# Mutations in a minibinder against an Aurantiacibacter heme-binding protein

The target was a heme-binding protein from Aurantiacibacter.

Target sequence: MAERTFTDEQLALVLQASRDFAFEQIAQGMPVLPFACVVKPDGEMGFTRFAEPGTDKTPDEVLALTHSEVAKEAASGGLIAAAIISAVKLDQPDDGMDDAIRIQVEAPGFARHFLAYYSVGDAEGGSIPLQAGRLVPFDADPAIFDG

Starting binder sequence: RPAFRIPIRADRTDDEIVATATVIYRNENGGVTEEEVTATASIGGEPRPPENRAKESDEEEDRRFRRLLKLAARALIRILERLLRQLRRERRRR

Backbone model:
């Protein structure tokens, strides 16, 4: 048996790369529409977004589209892991930060969400200073690989 | 179809990690543009930025694609940094 499985190292890479990709978009002044990080059975990782900025879809509509497309690919056996990333604003700040990136990470037998808190400063020199806050995990029900 | 897709792969030797991102972009007219961005890091060094690759253009579609290329390049550097830390921890084990 040579079945590739989702490892702790892959989890860490997916989680950190997804956060960094989202934070870089914020630092570049780009709108952060929901997107996905997917891992194929051969171990290839990739980022995918299903709607461009300027779309007339709301962020919630883009999130639903992203979830639908990722869950469909997972059900067909095309993925061994996936993350869905979205920007959120929270009612209860953490250490003074009420902005966060939600990272929903799933693989067969694994489902957790993470909140990557952040704050931004004033734009300088064409980029936006970003301060990373805590990365807070919480349990979640499977929604991608529980097909 | 996704509006963009950026598959990333990394190849390791004992001395280097080479990471490649393929930036695939579908524009408003349904046309597809594809380019690769590559970054390399020695296990004992820091990641090197990808070489400049884009032709200058004033077209809006080209500007959107160039932004994606820059984003992918930055992501590769951060991914290489994390892979290097993981490998360095493995080598310091005992």
């Amino acid at each position: 048996m040579a079945e590739r499985t989702f490892t702790d190292e892959q989890l860490a890479l997916v989680l950190q790369a997804s956060r960094d990709f989202a934070f870089e978009q914020i630092a570049q002044g780009m709108p952060v529409l929901p997107f996905a990080c997917v891992v194929k059975p051969d171990g290839e990782m990739g980022f995918t977004r299903f709607a461009e900025p300027g779309t007339d879809k709301t962020p919630d509509e883009v999130l639903a589209l992203t979830h639908s497309e990722v869950a469909k690919e997972a059900a067909s056996g095309g993925l061994i892991a996936a993350a869905i990333i979205s920007a959120v604003k929270l009612d209860q700040p953490d250490d003074g930060m009420d902005d966060a990136i939600r990272i929903q990470v799933e693989a067969p037998g694994f489902a957790r969400h993470f909140l990557a808190y952040y704050s931004v400063g004033d734009a300088e020199g064409g980029s936006i200073p970003l301060q990373a806050g805590r990365l807070v995990p919480f349990d979640a029900d499977p929604a991608i690989f529980d097909g | 179809r996704p509006a963009f897709r950026i598959p990333i792969r990394a190849d390791r030797t004992d001395d280097e990690i080479v990471a490649t991102a393929t930036v695939i972009y579908r524009n408003e007219n349904g046309g597809v543009t594809e380019e690769e961005v590559t970054a390399t890091a020695s296990i004992g060094g820091e990641p090197r930025p990808p070489e400049n690759r884009a032709k200058e253009s004033d077209e809006e579609e080209d500007r959107r694609f160039r932004r994606l290329l820059k984003l992918a390049a930055r992501a590769l550097i951060r991914i290489l940094e994390r892979l290097l830390r993981q490998l360095r921890r493995e080598r310091r084990r005992r």

All structures and binding effects described here were computed, not measured.

## L83D

Binder helix residue L83, which only grazed target L13, became aspartate. Predicted binding deteriorated sharply, and the variant could not be placed confidently on the target. With so little contact to lose, aspartate's negative charge or its poor fit in helices may have been responsible.

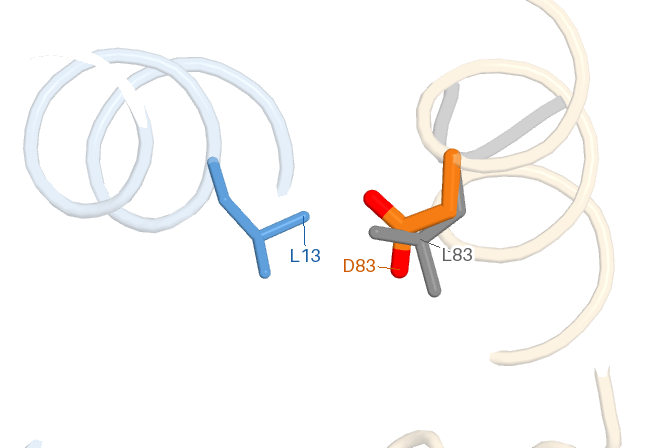
L83D overlaid on the lead's pose beside target L13, with the old side chain gray, the new one orange and target residues blue. These views use one predicted model apiece and draw its polar contacts as dashes; a bond that most other predictions lack is treated as absent in the text.

## L83K

The same leucine, at the edge of target L13, became lysine. Given this mutation, the model expected essentially unaltered binding, and the starting design remained the current lead. K83 found no stable partner, while binder R9 gained a salt bridge to target E44 and binder I79 lost contact with target A17. Position 83 apparently did not need to be hydrophobic.

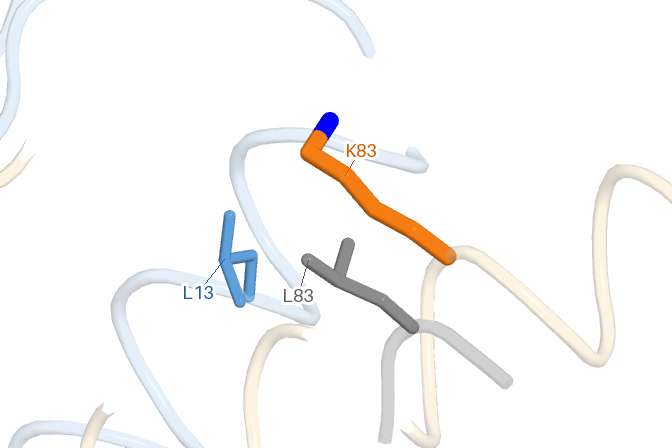
L83K beside target L13.

## I8K

Lysine replaced binder strand residue I8, which lay against target F47 and shared a backbone hydrogen bond with target M45. The prediction was a far worse binder. No reliable complex emerged, plausibly because a charge beside F47 disrupted both hydrophobic packing and strand pairing.

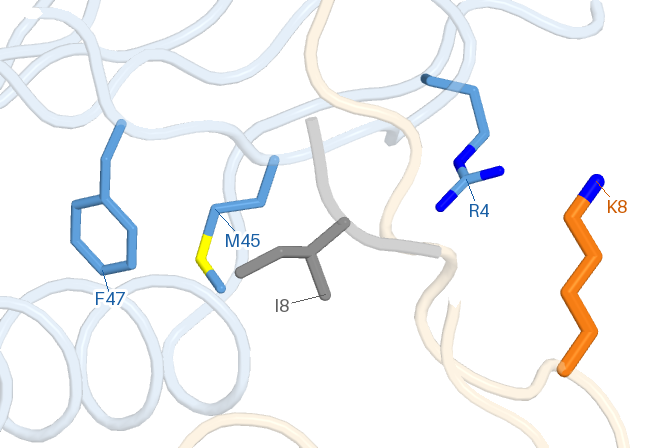
I8K overlaid on the lead's pose, with target R4, M45 and F47.

## F4Y

Binder strand residue F4 became tyrosine. It had touched target F21, F47, T48 and R49, pairing backbones with R49. Modelled binding remained comparable, and the mutation was not kept. Y4 made the same contacts, suggesting that the ring did the work and the hydroxyl added little.

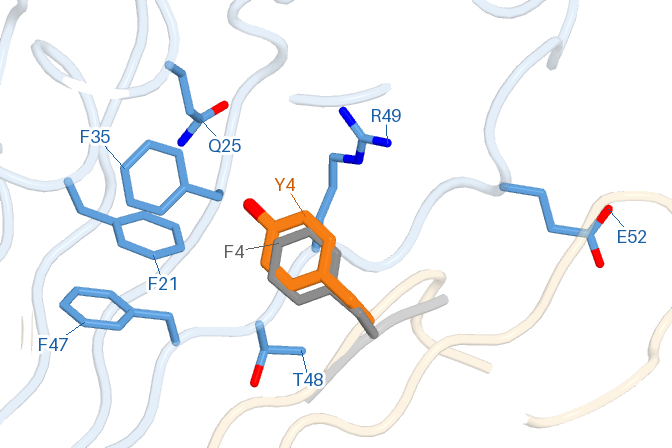
F4Y among target residues including F21, F47, T48 and R49.

## L83Q

Glutamine replaced binder L83, which had brushed target L13. The model expected much the same binding, so the current lead stood. Q83 made no lasting contact. Binder A75 and I79 lost their packing with target F21 and A17, perhaps offset by binder R82 no longer lying near the like-charged target R19.

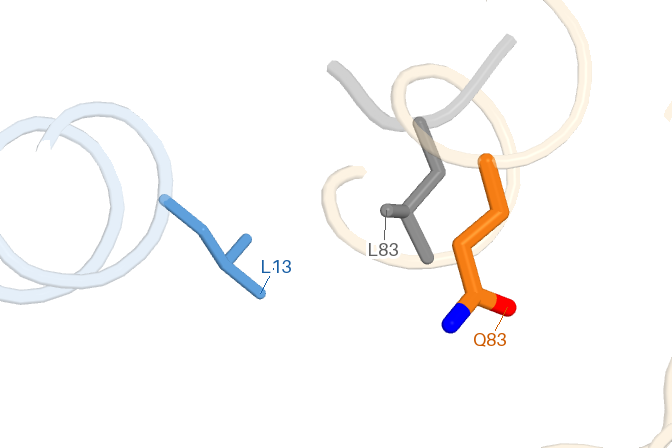
L83Q beside target L13.

## L71K

Binder helix residue L71, nestled against target F21, E24 and Q25, became lysine. The computed result was a much poorer binder, with no dependable placement on the target. Although E24 offered an opposite charge, covering the F21 ring probably called for a nonpolar side chain.

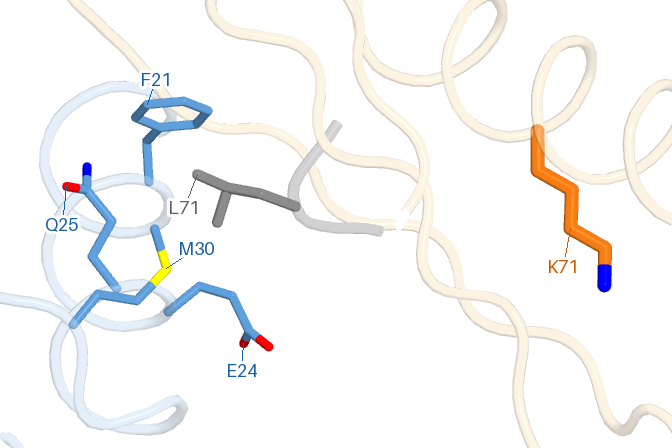
L71K overlaid on the lead's pose, with target F21, E24, Q25 and M30.

## L83I

Binder L83, in marginal contact with target L13, became isoleucine. Predicted binding stayed comparable, and leucine was retained. I83 had no consistent partner, and the surrounding contacts shifted as they had with glutamine. Tolerance of nonpolar, polar and positive residues here suggested that the earlier penalty was particular to aspartate.

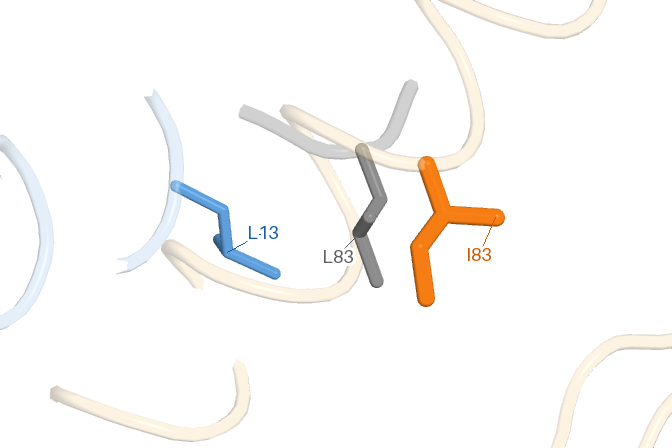
L83I beside target L13.

## P7F

Phenylalanine replaced binder strand residue P7, which rested on target E44. Given P7F, the model expected diminished binding, and proline stayed. F7 only skimmed target K40, M45, G46 and F47. Binder R5 gained packing and a hydrogen bond with target T48, but binder F4 lost its packing against target F21, F47 and T48. Proline may have shaped the strand so that F4 could seat properly.

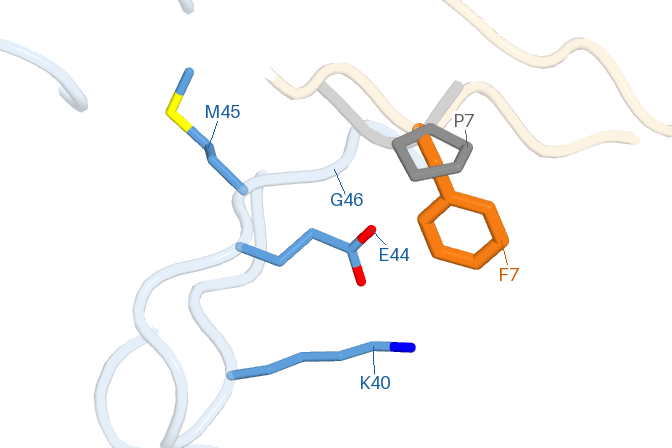
P7F with target K40, E44, M45 and G46.

## F4W

Binder F4, in contact with target F21, F47, T48 and R49, became tryptophan. The prediction was a better binder, which became the current lead. W4 kept those contacts and the backbone hydrogen bond and also reached target F35, while binder R5 settled against target T48. The larger ring system probably filled this aromatic site more fully than phenylalanine or tyrosine.

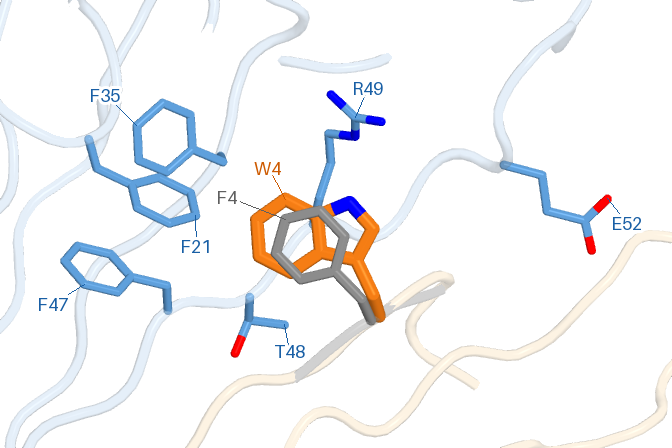
F4W with target F21, F35, F47, T48, R49 and E52.

## R82F

In the current lead, now carrying W4, binder helix residue R82 lay along target L13 and Q16. After its mutation to phenylalanine, computed binding remained similar, and arginine was kept. F82 held both contacts and added target A12, while binder R85 gained a hydrogen bond to target Q16. The ring seemingly just stood in for arginine's long aliphatic stem.

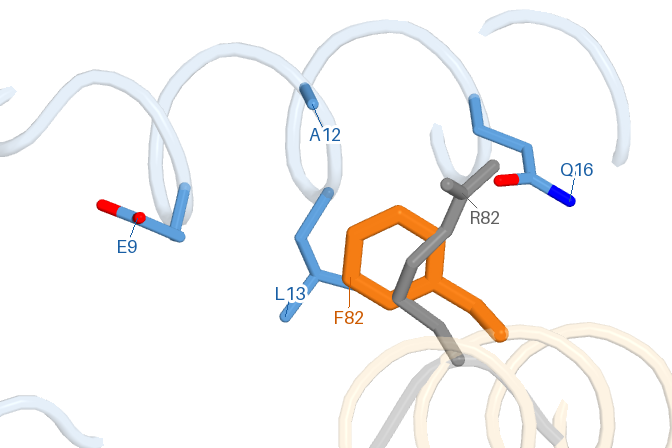
R82F with target E9, A12, L13 and Q16.

## Q86M

Methionine replaced binder helix residue Q86, which scarcely reached target E9. Expected binding was about the same, leaving the current lead in place. M86 packed against target E9 and L13, and binder I79 and L83 gained contacts with target F47 and L13, respectively. These gains may have been cancelled as binder E90 approached the like-charged target E9 and binder R5 left target T48.

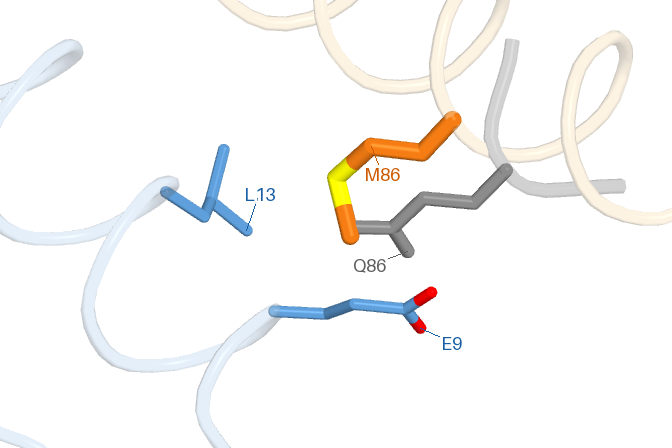
Q86M with target E9 and L13.

## R1K

R1, in the binder's N-terminal loop, lightly touched target F50 and was changed to lysine. The prediction was no real change in binding, and the variant was set aside. K1 only grazed target F50 and E69, and binder R5 lost its contact with target T48. Exchanging positive residues at a loosely engaged terminus probably mattered little.

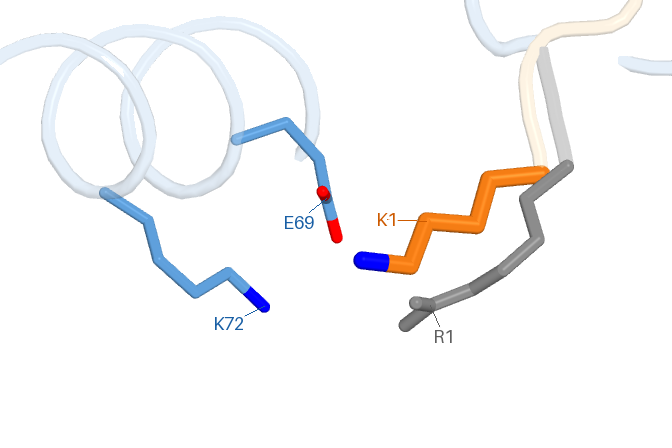
R1K with target E69 and K72.

## Q86K

Binder Q86, just within reach of target E9, became lysine. Modelled binding remained comparable, so glutamine stayed. K86 packed against E9 and formed a salt bridge with it, while binder R5 came away from target T48. A peripheral salt bridge may have gained little because water competes for both charges.

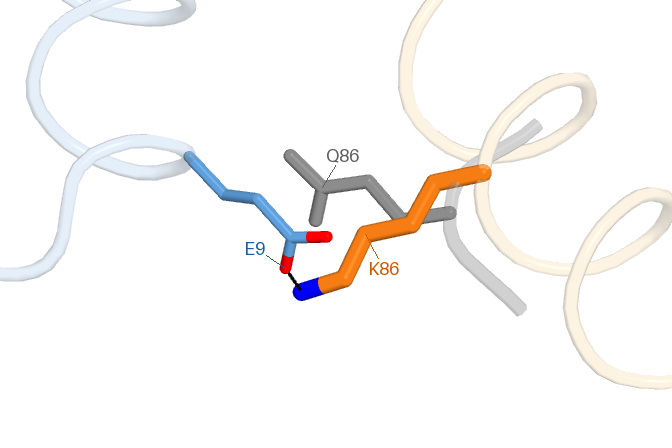
Q86K beside target E9.

## R9Y

Tyrosine replaced binder strand residue R9, which had no persistent target contact. The model expected roughly unaltered binding, and the current lead was retained. Y9 was equally unengaged, which likely explained the result. Elsewhere, binder P7 gained contact with target E44 and binder R5 lost contact with target T48.

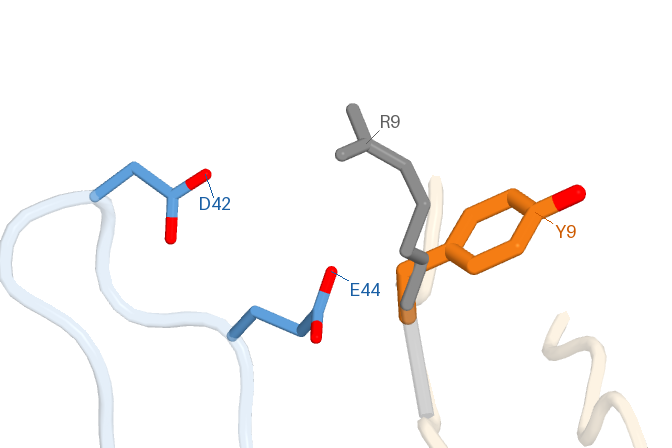
R9Y with target D42 and E44.

## A75L

Binder helix residue A75, which sat against target F21, became leucine. The prediction was a stronger binder, and it became the current lead. L75 touched both target F21 and F47, although binder R5 no longer met target T48. The longer side chain probably filled space that alanine had left between the target's helix and strand.

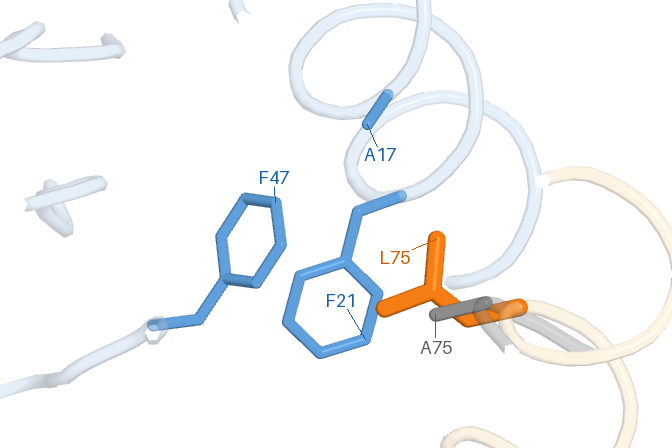
A75L with target A17, F21 and F47.

## F4W and A75L together

The best design carried F4W and A75L. It was predicted to bind far better than the starting design, with a confidently modelled interface.

Final binder sequence: RPAWRIPIRADRTDDEIVATATVIYRNENGGVTEEEVTATASIGGEPRPPENRAKESDEEEDRRFRRLLKLAARLLIRILERLLRQLRRERRRR

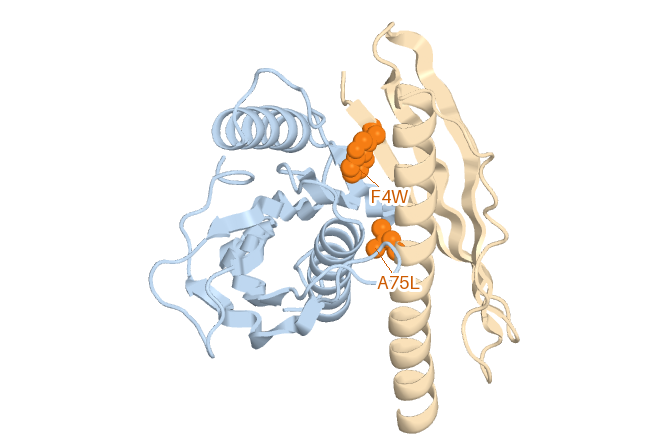
The whole final complex, with the target pale blue, the binder pale orange and the F4W and A75L side chains as orange spheres.

## What the predictions favored

The predictions favored a binder that covered target F21 and F47 with both a strand and a helix. In the strand, binder A3, W4, I6 and I8 paired backbones with target R49, F47 and M45. Tryptophan was the preferred aromatic at position 4. In the final model it also hydrogen-bonded to target E52, though its contact with target F35 did not persist. Proline suited position 7, and nonpolar isoleucine suited position 8.

On the binder helix, the predictions favored leucines at 71 and 75. Binder I79 covered target A17, and binder R67, R74, R78 and R82 met the polar target residues Q28, E24, D20 and Q16, though R82 proved replaceable.

The changes to avoid were lysine at binder positions 8 or 71, aspartate at 83 and, less severely, phenylalanine at 7. Mutations at 1, 9, 82 and 86 made little predicted difference, even when they added contacts. Both predicted gains came from enlarging a hydrophobic side chain that already faced the target's aromatic patch.